# Edits to a minibinder against a Paenibacillus MPN domain-containing protein

The target was an MPN domain-containing protein from Paenibacillus, possibly a single domain of it.

Target sequence: MYTSIQLTSSVRETVISHCIANKPMEACGFLLGCIDVTQIRITSFVPVANASRSPERQFSMHASDMIPVILNNTFTIVGILHSHPNAAATPSSEDLSTTWYDIPSHWIVSLQQSTIEIAAYQYTHNYLSPNSFTETQTTKFPKKQAQYHPIPIILIEDE

Starting minibinder: MSEEERKALAIARNLMALIEAEGGSPKADDLRIALSSFLEENAQDTSPEMQEARRRMREYLASQ

Predicted starting complex, target first:
């Protein structure tokens, strides 16, 4: 479990600007950085165009936009981010069905209120992954969804 | 097959080659996610060549 995320003011501003520019559609992108034991340190944000056919309620990214970010030799992907133009900064059922089940942090930026809300979560999956086949659902649980736990974001000043 | 499908197929083939080149590195895991996302986003392609390529890509991911 990650205990904290370190985020600089300049990266925060970049994230917010990208999210606002995409209203009323969900914005998305990657957070690059490193992990020191249980602390995630964010060094940059890479905005990615939302490729969803329903972009006001969903986000997706083209593989061609992902490849250069994944192949970055300096930093790794430590977070995936999207915005909620008209909802709180909490994961929806669609968010929890993500294929990014091993990514260290999932970020949601809410533009619902005049004060921008940014939250980050660690998703955890049971032995039943979101992509596992389930022919008949007789359980009390909803369709394949991750559990989520908040990770505190510590905002720091740039050097 | 359309030009968009041809480009998409080239990207998928390149992804599988990149996964092999990375071996067991963390980048390979991220590339497998990118290939998974590609398959999910293009699930409704109707071209026979694209459907066969998608089937091979699913088999490739299952073998990982």
């Amino acid at each position: 479990m990650y205990t904290s995320i370190q985020l600089t003011s300049s990266v925060r501003e970049t994230v917010i600007s990208h999210c606002i520019a995409n209203k009323p559609m969900e914005a998305c992108g990657f957070l690059l950085g490193c992990i020191d034991v249980t602390q995630i340190r964010i060094t940059s944000f890479v905005p990615v165009a939302n490729a969803s056919r329903s972009p006001e309620r969903q986000f997706s990214m083209h593989a061609s936009d992902m490849i250069p970010v994944i192949l970055n030799n300096t930093f790794t992907i430590v977070g995936i981010l999207h915005s909620h133009p008209n909802a709180a900064a909490t994961p929806s059922s669609e968010d929890l069905s993500t294929t990014w089940y091993d990514i260290p942090s999932h970020w949601i930026v809410s533009l619902q209120q005049s004060t921008i809300e940014i939250a980050a979560y660690q998703y955890t999956h049971n032995y039943l992954s979101p992509n596992s086949f389930t022919e008949t659902q007789t359980t009390k649980f909803p369709k394949k969804q991750a559990q989520y736990h908040p990770i505190p974001i510590i905002l720091i000043e740039d050097e | 097959m359309s030009e968009e499908e041809r480009k998409a197929l080239a990207i998928a083939r390149n992804l599988m080659a990149l996964i092999e080149a990375e071996g067991g590195s963390p980048k390979a895991d991220d590339l497998r996610i990118a290939l998974s996302s590609f398959l999910e986003e293009n699930a409704q392609d109707t071209s026979p060549e694209m459907q066969e390529a998608r089937r091979r890509m699913r088999e490739y991911l299952a073998s990982q």

All structures and binding outcomes described here were predicted by computation, not measured.

## S25T, P26L and D30L

The modeled complex suggested that S25T, P26L and D30L greatly tightened binding relative to the starting design, which could not be placed reliably on the target. In the binder's second helix, Leu30 now nestled against target Ile70, Ile77, Trp100 and Ile103, while Leu26 lay against target Asp102 and Ile103. Thr25, in the preceding loop, made no lasting contact. Offering a hydrophobic cluster leucine in place of a carboxylate probably helped, although no edit was isolated. This mutant became the baseline.

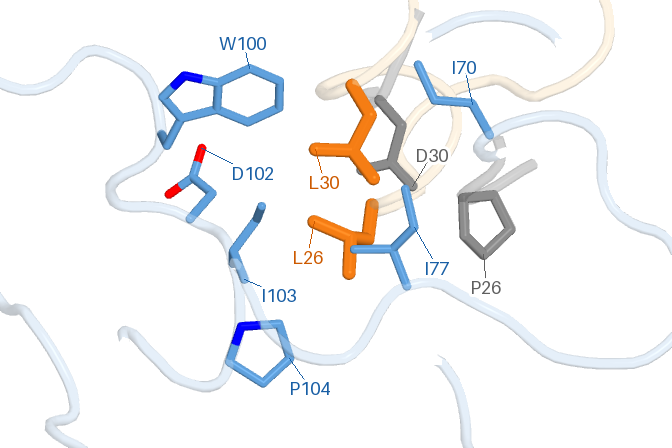
D30L and P26L near target Ile70, Ile77, Trp100, Asp102 and Ile103, with old side chains gray, new ones orange and target residues blue. Only one of the repeated predictions is pictured each time, with dashes for its possible hydrogen bonds; a bond that most other predictions lack is treated as absent in the text.

## L26K, I33M and A34I

According to the model, L26K, I33M and A34I weakened the interface. Binder Lys26 formed a salt bridge with target Asp102, Met33 left target Thr99 to lie along Trp100 through Asp102, and Ile34 pressed into a surface that alanine had only grazed. However, the binder shifted, and its Leu30 lost target Trp100 and Ile103. Added bulk may have displaced the helix, and the edits were discarded.

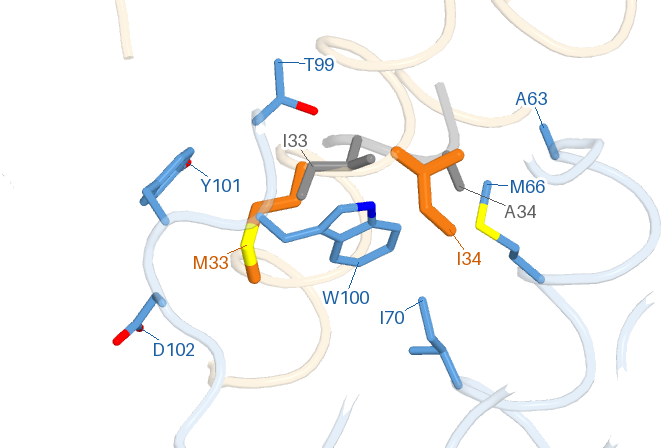
A34I and I33M near target Ala63, Met66, Ile70, Thr99 and Trp100.

## R6K, I33P and R56K

Judged against the baseline, R6K, I33P and R56K sharply diminished predicted binding. Binder positions 6 and 56 had no stable contact before or after. Pro33 kept target Trp100 but lost Thr99, and the pose moved, separating binder Leu30 from target Ile103 and binder Leu31 from target Ile70. Proline lacks the amide hydrogen that helices rely on, so it plausibly distorted the second helix. The baseline was retained.

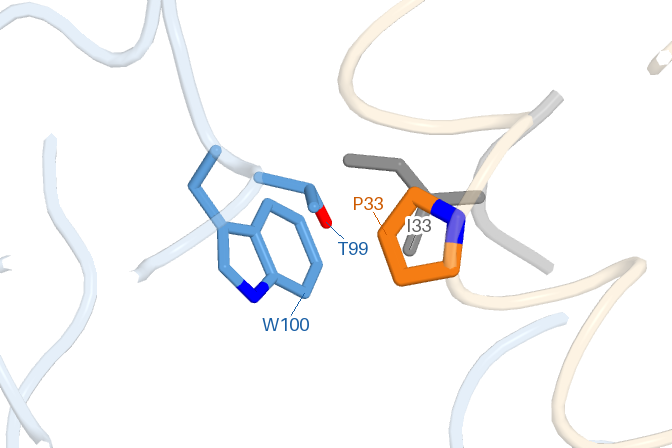
I33P beside target Thr99 and Trp100.

## I33P and R58E

With I33P and R58E, the computed interaction was undermined, and neither edit was kept. Position 58, in the binder's third helix, stayed clear of the target. Pro33 touched target Met66 and Trp100, but binder Leu26, Leu30 and Leu31 lost target Asp102, Ile103 and Ile70, respectively. The same losses in both proline mutants pointed to their shared edit as the likely cause.

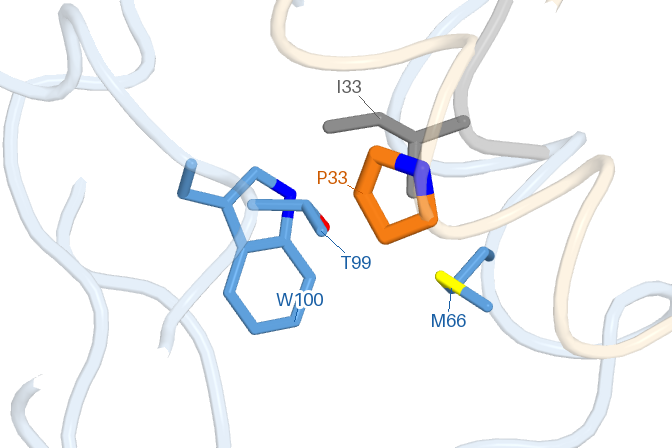
I33P beside target Met66, Thr99 and Trp100.

## A17S, D29N, D45Y and Y60F

The modeled complex suggested that A17S, D29N, D45Y and Y60F left binding about the same. Binder Asp29 had sat near the like charge of target Asp102, whereas Asn29 hydrogen-bonded to it. The other edited positions made no persistent contact. The contacts did not explain why this apparently favorable exchange brought no net gain, and the baseline stood.

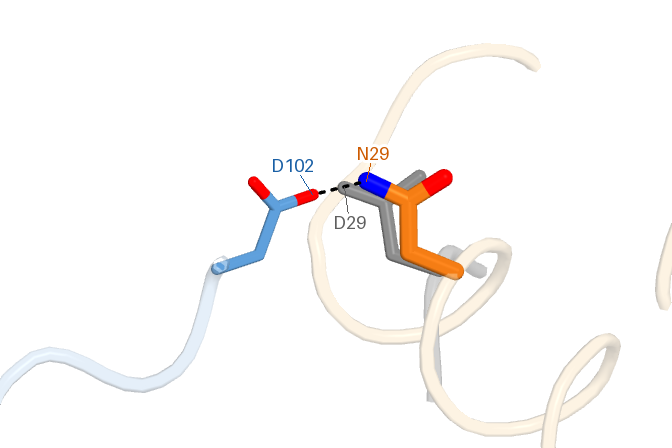
D29N opposite target Asp102.

## L18I and A53V

The model indicated that L18I and A53V strengthened the interface, and both were carried forward. The contacts offered no clear reason. In the binder's first helix, Ile18 only brushed target Leu71, against which leucine had packed, while Val53 in the third helix did not engage the target. Binder Ser37 even lost its hydrogen bond to the backbone of target Met61.

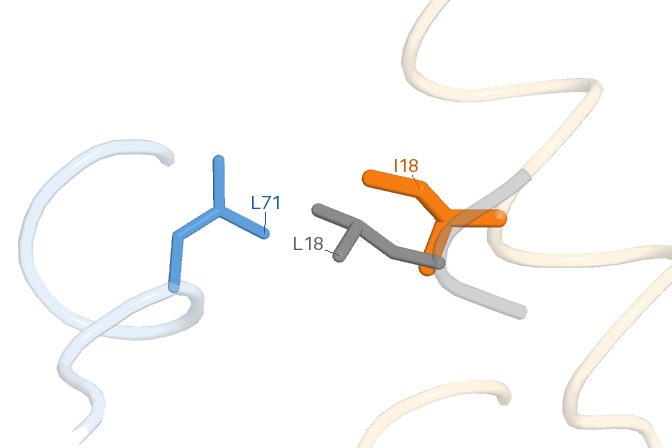
L18I beside target Leu71, with the old binder laid onto the new pose.

## S37V and D45F

Compared with the baseline, S37V and D45F conferred improved predicted binding. Binder Ser37 had skimmed the target, whereas Val37 packed against its Ala63 and Met66, and binder Glu41 gained a hydrogen bond to target His62. Phe45, in a binder loop, found no steady partner. A compact nonpolar side chain probably suited this patch better than a hydroxyl, though V37's effect was not tested alone. Both edits entered the baseline.

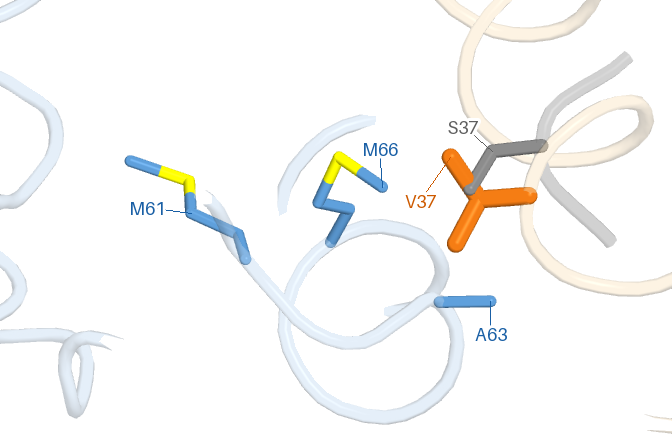
S37V near target Met61, Ala63 and Met66.

## L15F, L26T, A34D and V37L

Owing to L15F, L26T, A34D and V37L, the predicted interaction was severely undermined, leaving no dependable pose. In the baseline, binder Leu15 had touched target Ile67, Leu26 had met target Asp102, and Ala34 and Val37 had shared target Met66. Burying aspartate against methionine would probably be costly, but crowding by the larger residues could also have contributed. The mutant was set aside.

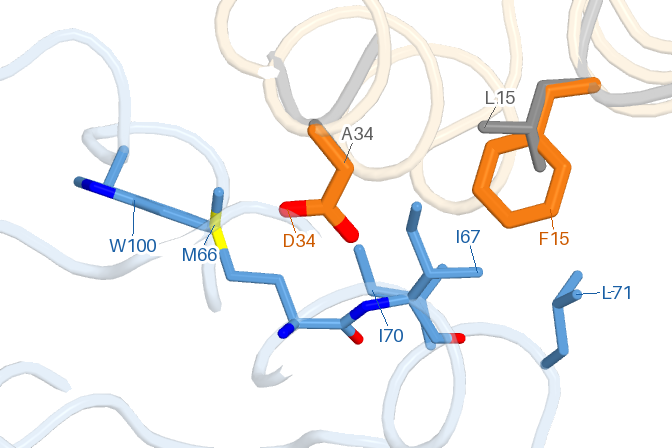
L15F and A34D near target Met66, Ile67 and Ile70, with the mutant laid onto the baseline pose.

## L26M and I33V

The modeled complex suggested that L26M and I33V did not appreciably change binding. Binder Met26 rested on target Asp102 as leucine had, and the shorter Val33 retained target Trp100 while giving up Thr99. Both positions appeared to tolerate conservative hydrophobic replacements, but the baseline stayed as it was.

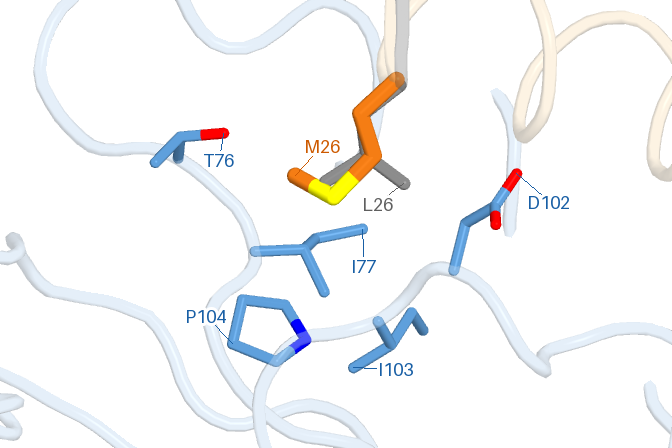
L26M near target Asp102, Ile103 and Pro104.

## L30W and V37M

In the model, L30W and V37M weakened the interface. Binder Trp30 kept leucine's partners and also reached the target's Phe30, while Met37 covered the same residues as valine. Yet binder Ala34 lost target Met66, and binder Glu41 lost its hydrogen bond to target His62. The larger side chains may have propped the helix away from the surface. Neither was adopted.

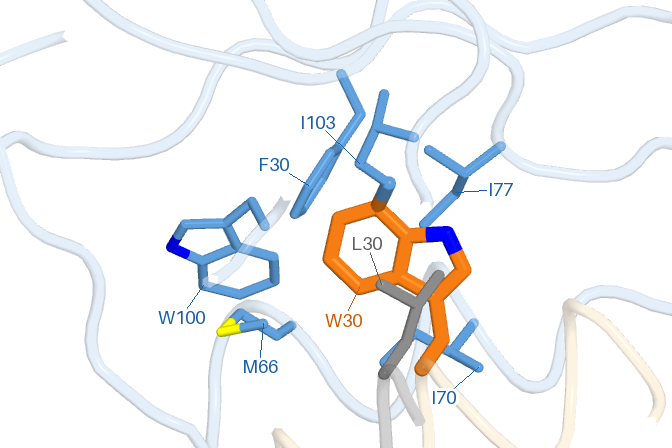
L30W among target Phe30, Met66, Ile70, Ile77, Trp100 and Ile103.

## I11F and L30W

Relative to the baseline, I11F and L30W greatly diminished computed binding and were dropped. Phe11 gave the binder's first helix new contacts with target Ser64 and Ile67. Binder Trp30, however, exchanged target Ile77 for Asp102, while binder Leu26 and Leu31 lost target Asp102 and Leu71, respectively. Both Trp30 mutants were consistent with an indole being too large here, although each carried another edit.

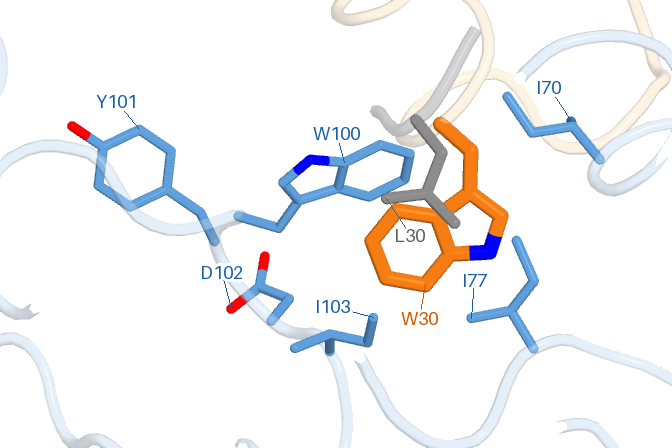
L30W near target Ile70, Ile77, Trp100, Asp102 and Ile103.

## I33F and E41W

With I33F and E41W, the modeled interaction was badly undermined. Binder Phe33 touched target Met66 and Trp100 but left Thr99. Trp41 merely leaned on target His62, whereas glutamate had hydrogen-bonded to that residue and to the backbone of Ala63. Aromatic packing apparently did not replace these directional bonds, though the bulk of Phe33 may also have mattered. The baseline was kept.

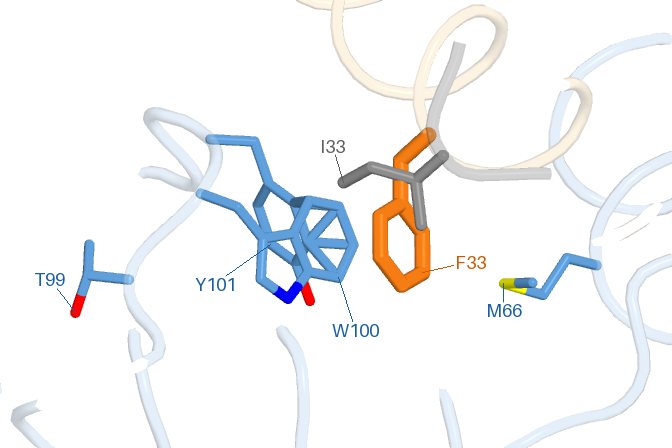
I33F near target Met66, Thr99, Trp100 and Tyr101.

## L26P, L30D and V37S

Modeling suggested that L26P, L30D and V37S loosened binding drastically, and no credible pose remained. These returns to the starting residues removed binder Leu26 from target Asp102, Leu30 from the hydrophobic cluster, and Val37 from target Ala63 and Met66. The result supported their collective importance without separating their roles, and all three stayed in the baseline.

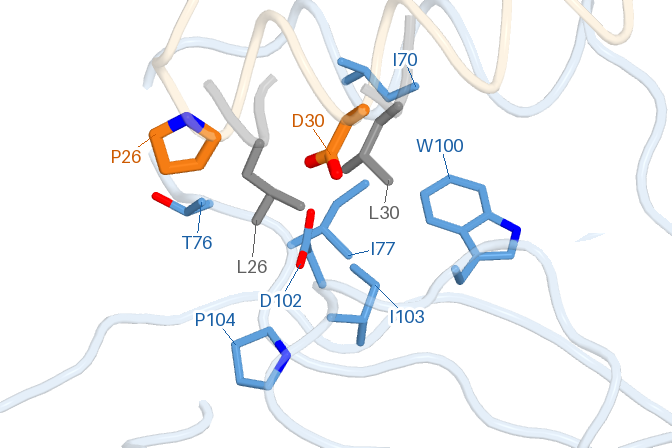
L30D and L26P near target Ile70, Ile77, Trp100, Asp102 and Ile103.

## K27F and L31D

The model indicated that K27F and L31D greatly weakened the interface. Binder Leu31 had covered target Ile70 and Leu71, but Asp31 scarcely reached Ile70. Binder Lys27 had also lain on target Leu71, whereas Phe27 met target Pro104 in a shifted pose. A carboxylate facing aliphatic side chains was a likely source of the disruption. Both edits were rejected.

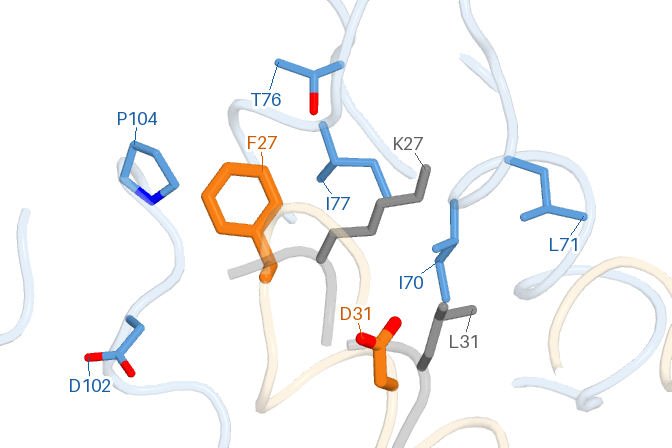
K27F and L31D near target Ile70, Leu71 and Pro104.

## L30M and E41M

Judged against the baseline, L30M and E41M conferred much poorer predicted binding, with no reliable placement. Methionine preserved hydrophobicity at binder position 30 but not leucine's branched shape, and at position 41 it could not reproduce glutamate's hydrogen bonds to target His62 and Ala63. Either change might have been responsible, and neither was kept.

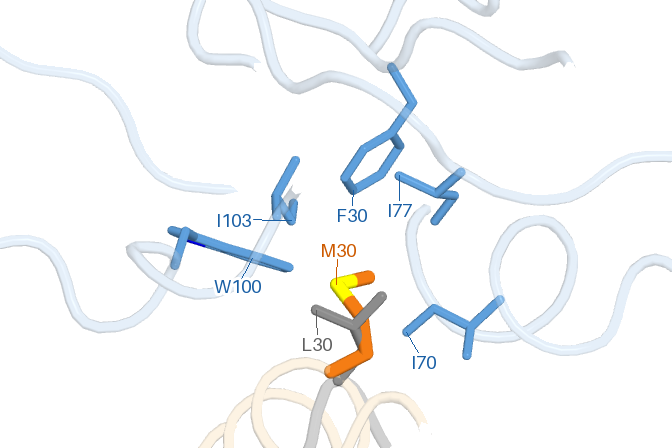
L30M near target Phe30, Ile70, Ile77, Trp100 and Ile103, with the mutant laid onto the baseline pose.

## L31Q, I33V and E41K

Because of L31Q, I33V and E41K, the computed interaction was heavily undermined, and the mutant, lacking a trustworthy pose, was discarded. Binder Gln31 put a polar amide where leucine had met target Ile70 and Leu71, and Lys41 replaced the hydrogen-bond acceptor facing target His62 and Ala63 with a cation. Since I33V had been tolerated earlier, the other two edits were the likelier causes.

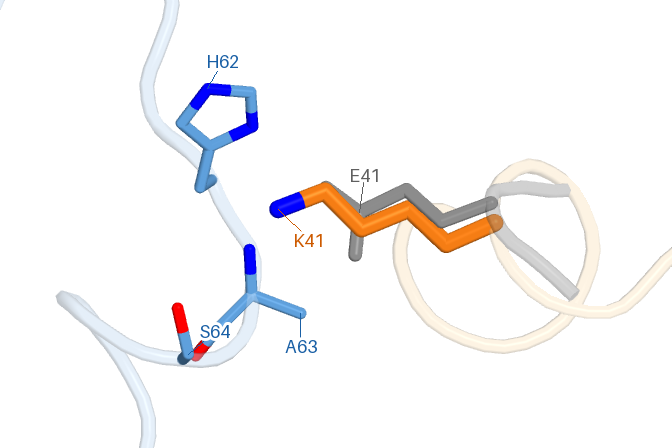
E41K near target His62, Ala63 and Ser64, with the mutant laid onto the baseline pose.

## L15W, D29Y, I33Q and E41H

The modeled complex suggested that L15W, D29Y, I33Q and E41H greatly loosened binding. Binder Trp15 spread from target Ile67 onto Ala63 and Ser64, Tyr29 lay against target Asp102, and Gln33 hydrogen-bonded to target Thr99. However, binder His41 lost glutamate's hydrogen bonds, and binder Leu26 and Val37 parted from target Asp102 and Ala63, respectively. These losses may have outweighed the new contacts, and the baseline remained.

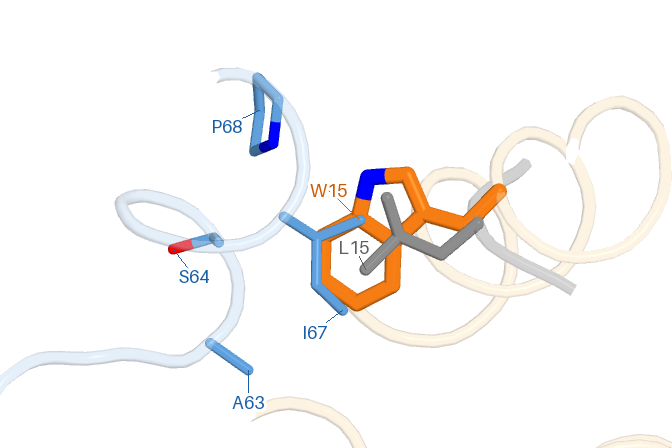
L15W near target Ala63, Ser64, Ile67 and Pro68, with the old binder laid onto the new pose.

## K7E, A21E, G23K and D29N

According to the model, K7E, A21E, G23K and D29N strengthened the interface, and all were adopted. Binder Asn29 again replaced a like-charge approach to target Asp102 with a hydrogen bond. Glu7 and Glu21 in the binder's first helix, and Lys23 in the following loop, made no stable target contact. Because D29N had earlier appeared in a mutant with no net gain, it could not take sole credit; indirect effects of the other edits or the changed baseline may have contributed.

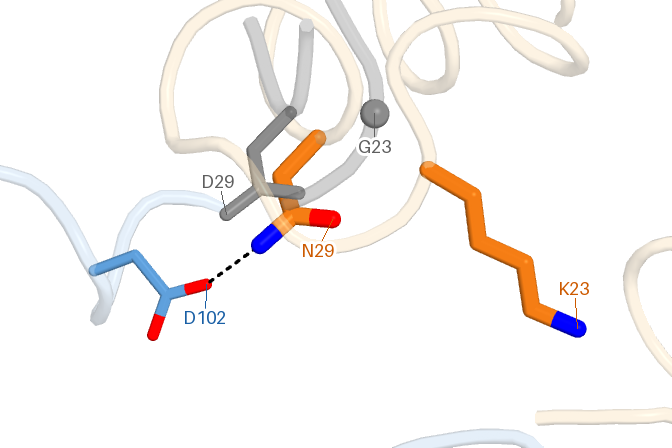
D29N and G23K, shown with target Asp102.

## The final design and what the predictions favored

That last mutant was the best overall, with far better predicted binding than the start. It carried K7E, L18I, A21E, G23K, S25T, P26L, D29N, D30L, S37V, D45F and A53V.

Final minibinder: MSEEEREALAIARNLMAIIEEEKGTLKANLLRIALSVFLEENAQFTSPEMQEVRRRMREYLASQ

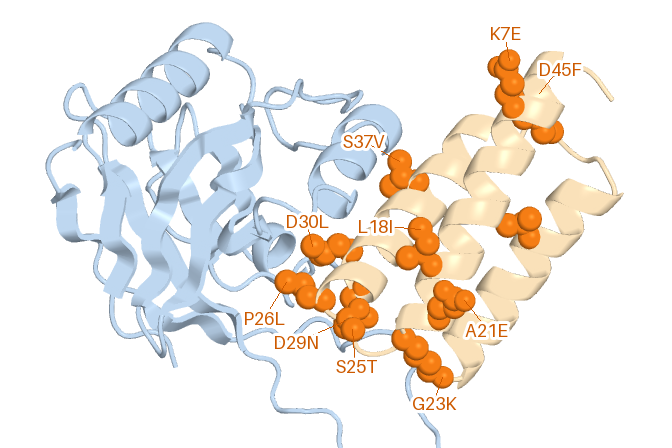
The whole final complex, with the target pale blue, the binder pale orange and side chains that differ from the start as orange spheres.

The predictions favored a second helix with a face of modestly sized hydrophobic side chains. At its center, binder Leu30 sat among target Ile70, Ile77, Trp100 and Ile103, and binder Leu31 covered target Ile70 and Leu71. Binder Leu26 met target Asp102 and Pro104, and binder Ile33 met target Thr99 and Trp100; these two positions also tolerated methionine and valine, respectively. The small binder residues Ala34 and Val37, together with Phe38, covered the patch formed by target Ala63 and Met66, while Leu15 from the first helix reached target Ile67.

At the margins, the favored side chains were polar. Binder Glu41 hydrogen-bonded to target His62 and the Ala63 backbone, and every mutant replacing it fared far worse, though always alongside other edits. Neutral Asn29 on the binder was a compatible partner for target Asp102.

Because edits always came in groups, the features to avoid remained inferences. The predictions disfavored mutants with proline at binder position 33, charged or polar residues at 30, 31 or 34, or added bulk at 30, 34 or 37. New contacts from larger side chains did not pay when they came at the expense of the existing packing and hydrogen bonds.